# Minibinder substitutions against a Streptomyces subtilase-type protease inhibitor

The target is a subtilase-type protease inhibitor from Streptomyces.

Target sequence: MKSRIAAVAAALTLATVGATAAGAAAPEQRPPARSPYAPSALVLTLNDGATALSSAPQRAVTLTCAYVPAGTHPRPAGACDALRQADGRLSGLQDTGTSCTLDLRPVTVTLQGVWQGRRVDEARSFSNDCVRGAYGPLTSF

Starting binder and initial baseline: QTLKEFFRSPEGYREFANFLKKNYGIDFPGLSLKEVLEKIAKTGKFEKFKEFLKGRVSDSEIEKVIRALRKKAQQ

Predicted structure:
């Protein structure tokens, strides 16, 4: 009834593909772009306005997302989990549905550094501070 | 995306605010989404709002919003 295709995964180990020969017909395996447990070292800033422009940020925190989450972020473990669920991107954060009034007092969060071995440099703007909080613990500092 | 998510960016907020002012005469700083929708419901005129939402909010969300507006208009 149920297929047991899972056995296919083992074939991958056909590392028998000795790619060391002079580029014979064997395909070359690429290293993964990033690992979920590769070290991550990040700085987040909170900025007044719809962009992260020249003025000094209102706040800045550090965040490391290794096996032990750490940094000056008030909730390092929750922040790291949220970022992981968002695939390392502010744009991937999901609205938790918190009720907010419709006021335009924009704030911008930046995320800069290394995420799982890759450089990141992203900004995301929110229409107000209540909305910033609605996107979960990563932006709640 | 939902209607709530749409105007939570500064860009979506500004588009929504301009639309509401031009088409419904609504100025909404300090109002909740619920309060804005109640004001729209009082007009009984939803076609411009439905048209605005197309391409900005998912079709399933549009149906939910318009249904809610029709229900509130009967109250």
């Amino acid at each position: 009834m149920k297929s047991r295709i899972a056995a296919v995964a083992a074939a991958l180990t056909l590392a028998t593909v000795g790619a060391t020969a002079a580029g014979a017909a064997a395909p070359e395996q690429r290293p993964p772009a990033r690992s979920p447990y590769a070290p991550s070292a990040l700085v987040l800033t909170l900025n007044d306005g719809a962009t992260a422009l020249s003025s000094a940020p209102q706040r800045a925190v550090t965040l490391t997302c290794a096996y032990v989450p750490a940094g000056t972020h008030p909730r390092p473990a929750g922040a790291c989990d949220a970022l992981r669920q968002a695939d390392g991107r502010l744009s991937g954060l999901q609205d938790t549905g918190t009720s907010c009034t419709l006021d335009l007092r924009p704030v911008t969060v930046t995320l800069q550094g290394v995420w799982q071995g890759r450089r990141v440099d992203e900004a995301r703007s929110f229409s107000n501070d209540c909305v910033r909080g609605a996107y979960g613990p990563l932006t709640s500092f | 995306q939902t209607l709530k998510e749409f105007f939570r960016s500064p860009e979506g907020y500004r588009e929504f605010a301009n639309f509401l002012k031009k088409n419904y005469g609504i100025d909404f700083p300090g109002l909740s989404l619920k309060e804005v929708l109640e004001k729209i419901a009082k007009t009984g005129k939803f076609e411009k709002f439905k048209e605005f939402l197309k391409g900005r909010v998912s079709d399933s969300e549009i149906e939910k919003v318009i249904r809610a507006l029709r229900k509130k208009a009967q109250q």

Every structure and binding outcome here is computed, and nothing has been measured.

## R8I and R14M

Predicted binding is reduced when R8I and R14M are made together. In the baseline, binder Arg8 forms a salt bridge with target Asp95 and hydrogen bonds with Thr98 and Ser127, while binder Arg14 rests against target Leu104. Isoleucine cannot form that salt bridge, but the mutant has no reliable docked structure, and neither substitution can be blamed alone.

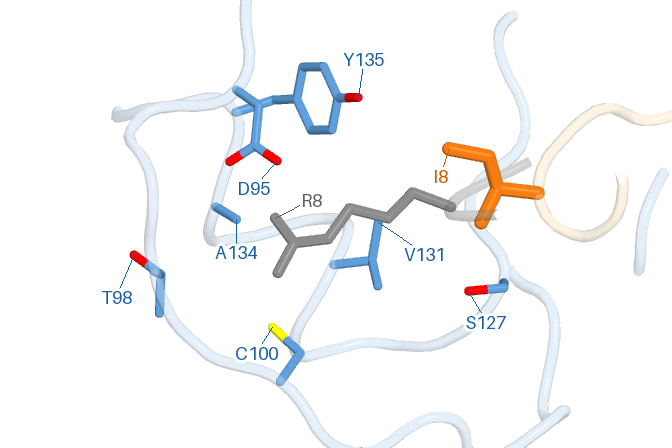
R8I, with the old side chain in gray, the new one in orange, and target residues including Asp95, Thr98 and Val131 in blue. These views use one predicted model apiece and draw its polar contacts as dashes; the discussion ignores those that don't recur across predictions.

## E5D

The E5D mutant underperforms in silico. Binder Glu5, in the first helix, lies against target Asp95 despite their like charges. Aspartate shortens the side chain but keeps the charge. Its contacts are uncertain, so the cause remains open.

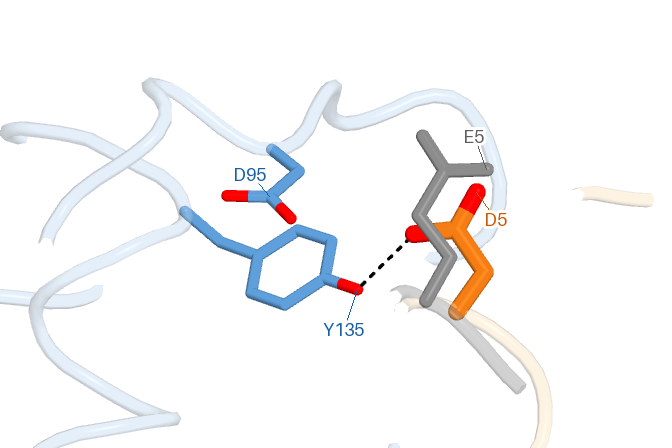
E5D beside target Asp95 and Tyr135.

## G30Y

G30Y comes out behind in the prediction. Binder Gly30 sits in a loop, where its backbone hydrogen-bonds to target Leu102 and Asp103. The mutant cannot be placed with confidence, but a bulky ring may crowd the loop or restrict a shape that glycine allows.

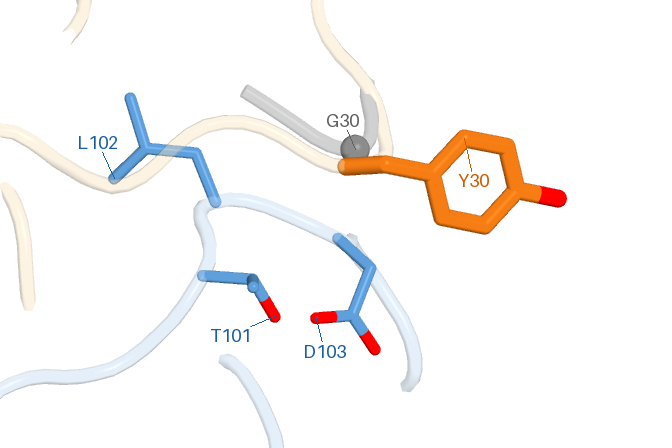
G30Y with target Thr101, Leu102 and Asp103.

## R14Y

With R14Y, predicted binding is reduced. Binder Arg14 reaches from the second helix to target Leu104. A flexible chain may fit that leucine better than a rigid ring does, although the model gives no trustworthy contacts for the tyrosine.

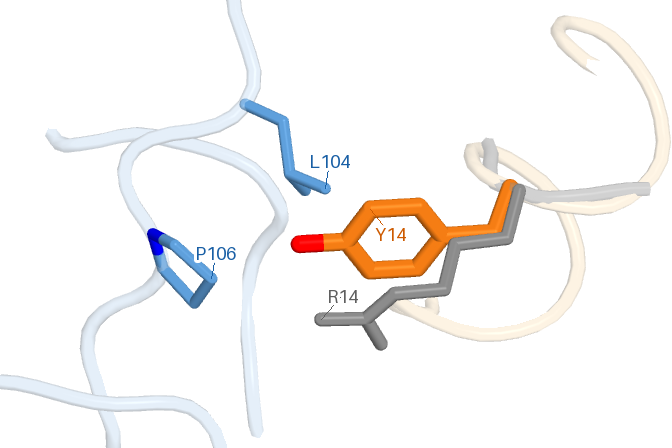
R14Y laid onto the baseline pose, near target Leu104 and Pro106.

## R8K and G30K

The double mutant R8K and G30K underperforms in silico. Lysine keeps the charge at binder position 8 but lacks arginine's branched set of hydrogen bond donors, and at position 30 it replaces the flexible glycine. Either could matter, and the binding arrangement is too uncertain to separate them.

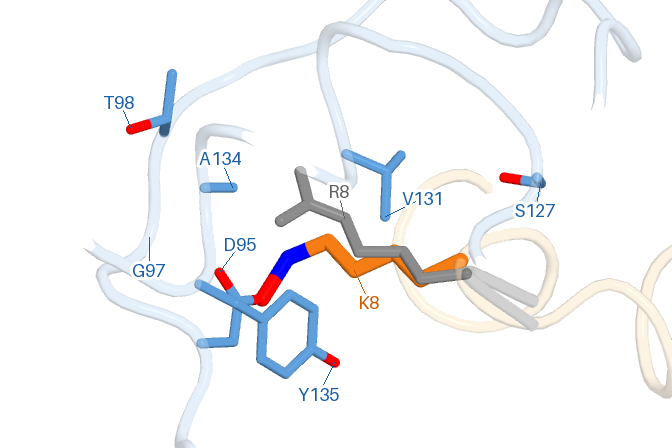
R8K among target residues including Asp95, Thr98 and Ser127.

## S9H

S9H falls behind the baseline in the prediction. Binder Ser9 links the first two helices and only grazes target Ser125 and Ser127. Histidine may be awkward in this short turn, but there is no dependable model of the complex to confirm it.

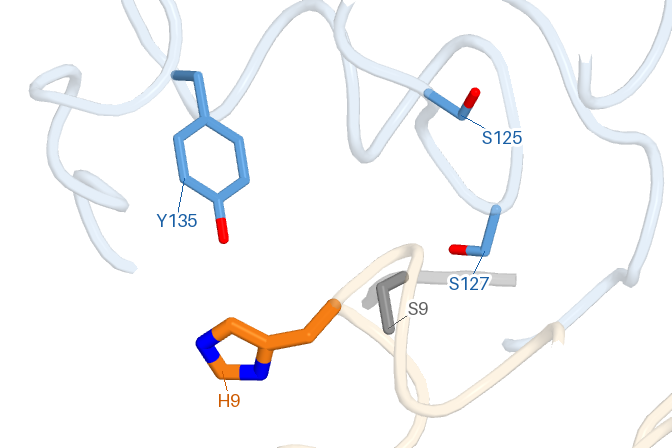
S9H near target Ser125, Ser127 and Tyr135.

## P10H

The P10H substitution reduces predicted binding. Binder Pro10 begins the second helix and nestles against target Ala50, Pro106, Ser125, Phe126 and Ser127. Its compact ring probably suits this patch better than a larger, polar histidine, whose placement is unresolved.

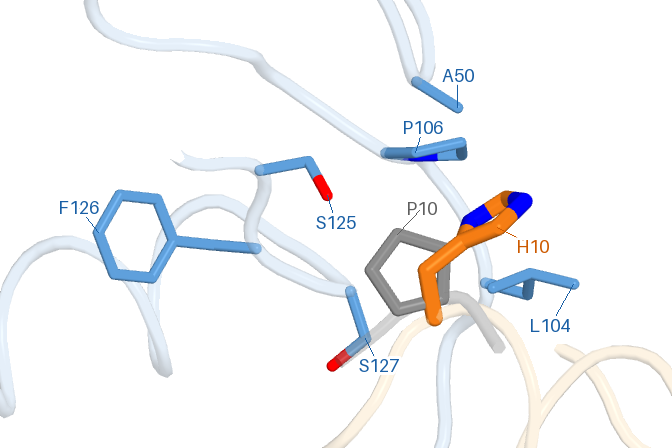
P10H with target residues including Ala50, Pro106 and Phe126.

## E5Q and L31Q

Together, E5Q and L31Q come out behind in the prediction. E5Q removes the like charge near target Asp95, while L31Q alters a binder loop residue whose backbone pairs with that of target Leu102. Glutamine could keep that bond in principle, so without a reliable new structure the result is unexplained.

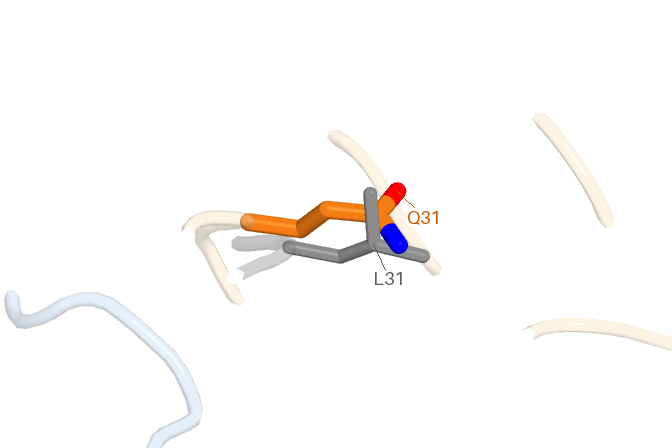
L31Q, with no target residue close enough to be drawn.

## R8Y

R8Y underperforms in silico, leaving the starting binder as the baseline. The mutant's contacts are uncertain, but tyrosine lacks the charge that binder Arg8 offers target Asp95. Since the mutant containing Lys8 also trails, arginine's shape and its hydrogen bond to the target Thr98 backbone may matter too.

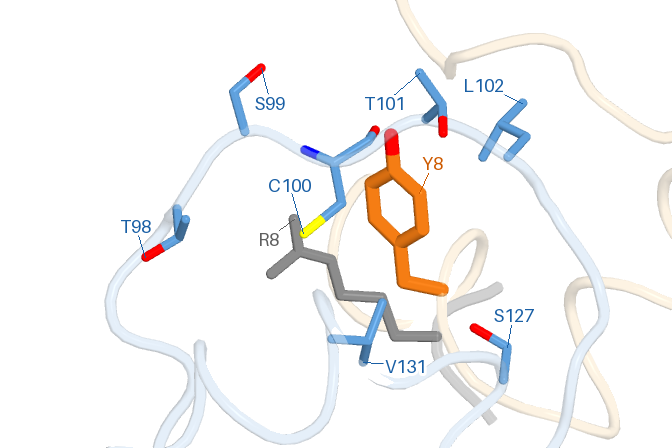
R8Y laid onto the baseline pose, with target residues including Thr98, Leu102 and Val131.

## F28P

Predicted binding is improved by F28P, and this mutant becomes the baseline. In the binder's loop, proline touches target Leu102 as phenylalanine does, and binder Val36 in the third helix now reaches the same leucine. A smaller nonpolar side chain may let the binder close more snugly around it.

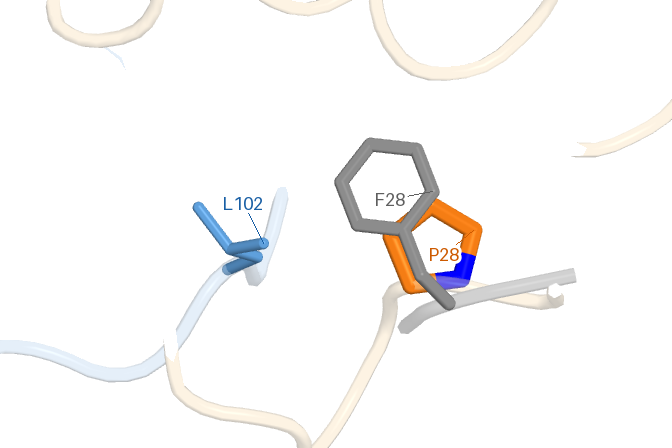
F28P beside target Leu102.

## P28I

P28I leaves predicted binding essentially unchanged, so the binder keeps Pro28. Isoleucine still meets target Leu102, although the contact from binder Val36 disappears. This suggests that neither that contact nor proline's rigidity is essential, and that an aliphatic residue smaller than phenylalanine is enough.

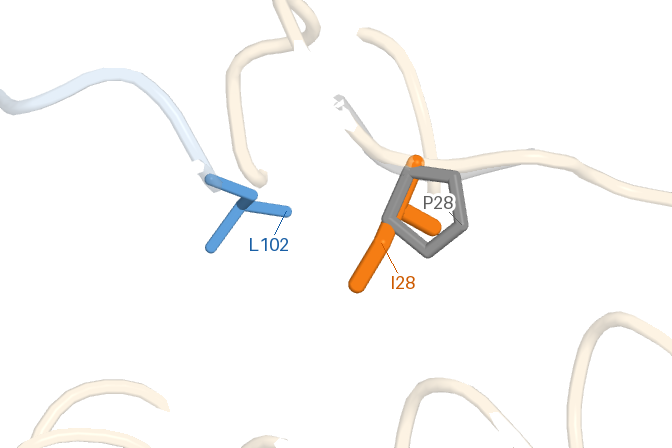
P28I beside target Leu102.

## G30H

The G30H mutant comes out behind in the prediction, and the binder retains Gly30. Both residues make a backbone hydrogen bond to target Asp103, so the contacts do not explain the difference. Every replacement tried here trails its baseline, consistent with a loop that prefers glycine.

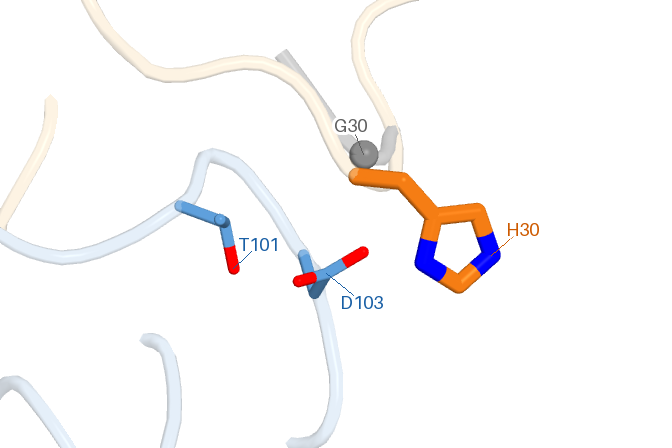
G30H near target Thr101 and Asp103.

## Y13L and P29S

Combining Y13L and P29S outperforms the baseline in silico by a wide margin, and both are carried forward. In the binder's second helix, Leu13 keeps tyrosine's contacts with target Leu102, Leu104 and Ser127, but gives up contact with Asp103 and a hydrogen bond to the Leu102 backbone. Binder Arg8 also stops packing against target Asp95. In the binder's loop, Ser29 only brushes target Leu102 and Asp103, as proline does.

Leucine may fit the two target leucines better, or serine may relax the loop. Neither substitution is tested alone, so the credit belongs to the pair.

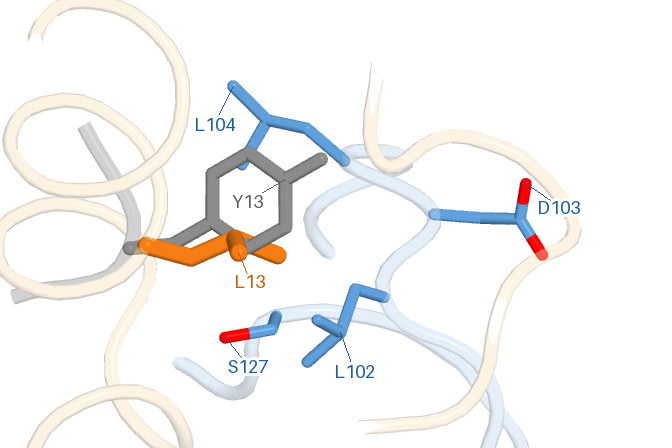
Y13L with target Leu102, Asp103, Leu104 and Ser127.

## S32Q

S32Q runs about level with the baseline in the prediction and is not kept. Binder Ser32 skims target Cys100, Thr101 and Leu102 from the loop. The longer glutamine settles against target Thr101, while binder Phe16 and Val36 lose contact with target Leu102, so gain and loss may cancel.

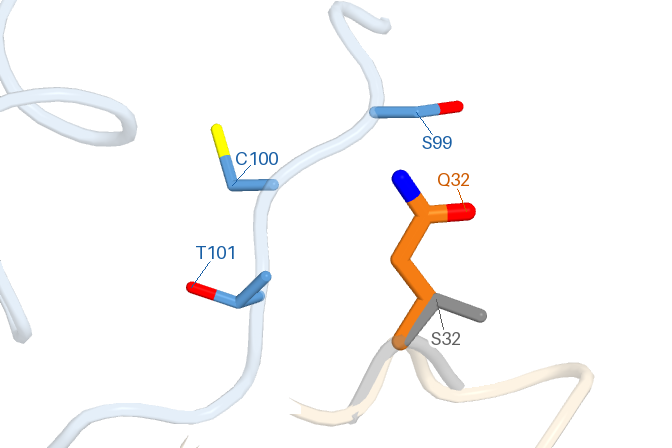
S32Q alongside target Ser99, Cys100 and Thr101.

## S9N

Predicted binding is about the same with S9N, and binder Ser9 stays. Both residues hydrogen-bond to target Ser127 through the backbone, which may be why another small polar side chain is tolerated where the larger histidine, on an earlier baseline, is not.

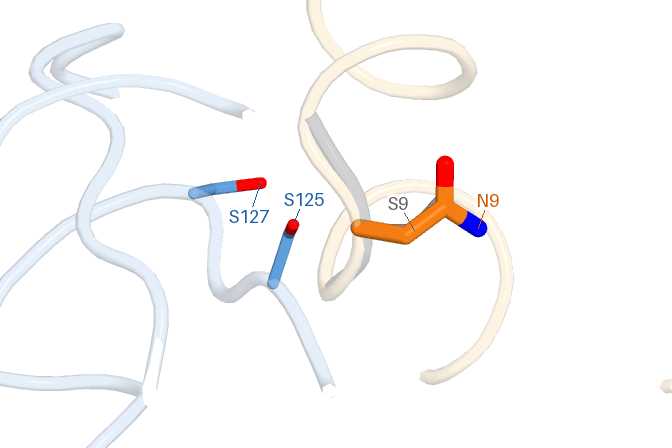
S9N near target Ser125 and Ser127.

## S32D

The S32D mutant roughly matches the baseline in silico and is set aside. Aspartate makes only glancing contact with target Ser99 through Leu102, and binder Phe16 no longer rests on that leucine. Position 32 appears peripheral enough to accept a negative charge.

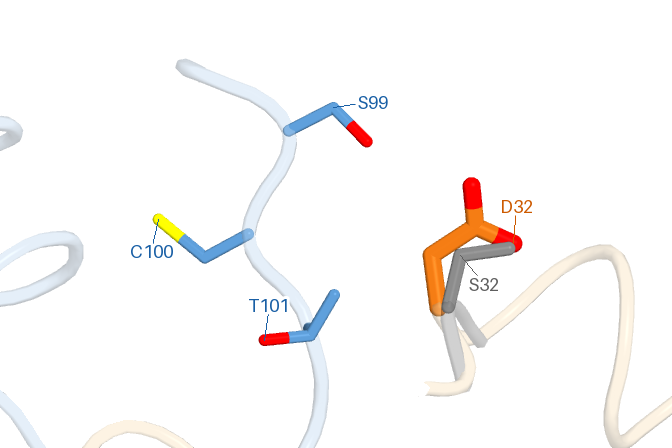
S32D alongside target Ser99, Cys100 and Thr101.

## F7V

F7V comes out ahead in the prediction and joins the baseline. In the binder's first helix, valine preserves both the packing against target Leu102 and the backbone hydrogen bond to target Ser127. The contacts alone do not explain the gain, though a smaller side chain may ease crowding around the leucine.

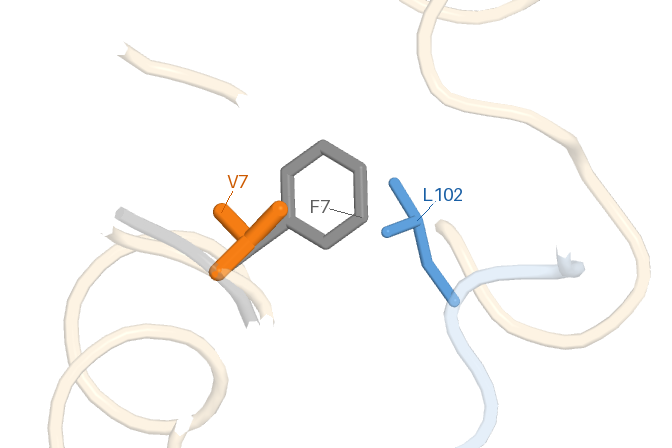
F7V beside target Leu102.

## L31D

With L31D, predicted binding is effectively unchanged, so the binder keeps Leu31. The backbone hydrogen bond to target Leu102 survives the switch from a nonpolar to a charged side chain, suggesting that this position acts mainly through its main chain.

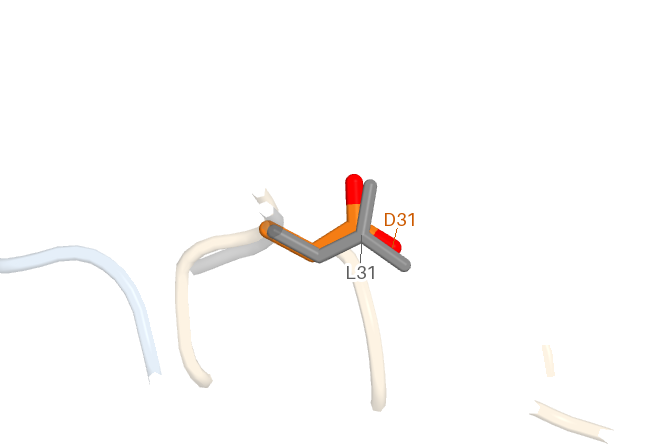
L31D, with no target residue near enough to be shown.

## The resulting design

The best design carries F7V, Y13L, F28P and P29S. Its predicted binding is greatly improved over the start, and its interface is modelled with confidence.

Final sequence: QTLKEFVRSPEGLREFANFLKKNYGIDPSGLSLKEVLEKIAKTGKFEKFKEFLKGRVSDSEIEKVIRALRKKAQQ

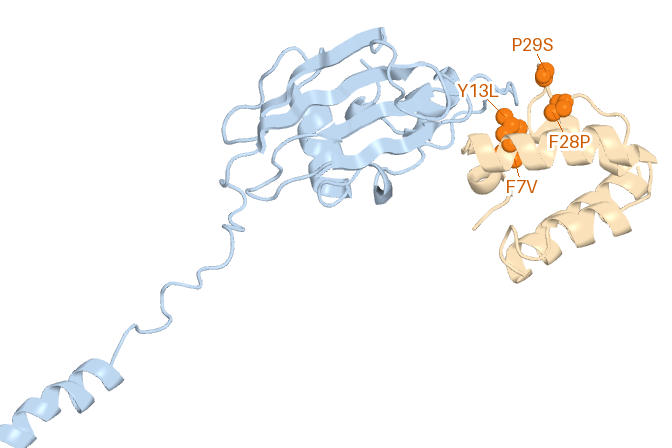
The whole final complex, with the target in pale blue, the binder in pale orange, and side chains that differ from the start as orange spheres.

## What the predictions favor

The predictions favor a nonpolar enclosure for target Leu102, formed by binder Val7, Leu13, Phe16, Pro28 and Val36. Aliphatic side chains fare better than aromatic ones at positions 7 and 28. The same may hold at 13, although that evidence is shared with P29S.

Around this center, the favored binder keeps Arg8 for its salt bridge to target Asp95 and hydrogen bond to Thr98, Pro10 for the patch around target Phe126, and Arg14 against target Leu104. Binder Lys4 bonds to the target Gly97 backbone but is untested. Backbone hydrogen bonds tie binder positions 7 to 9 to target Ser127, and positions 30 and 31 to target Asp103 and Leu102, respectively.

The substitutions to avoid are replacements of binder Arg8 or Gly30, bulky rings at positions 9, 10 and 14, and E5D, though most were tried only on the starting binder. The predictions leave room for a small polar residue at 9, aspartate at 31, and glutamine or aspartate at 32.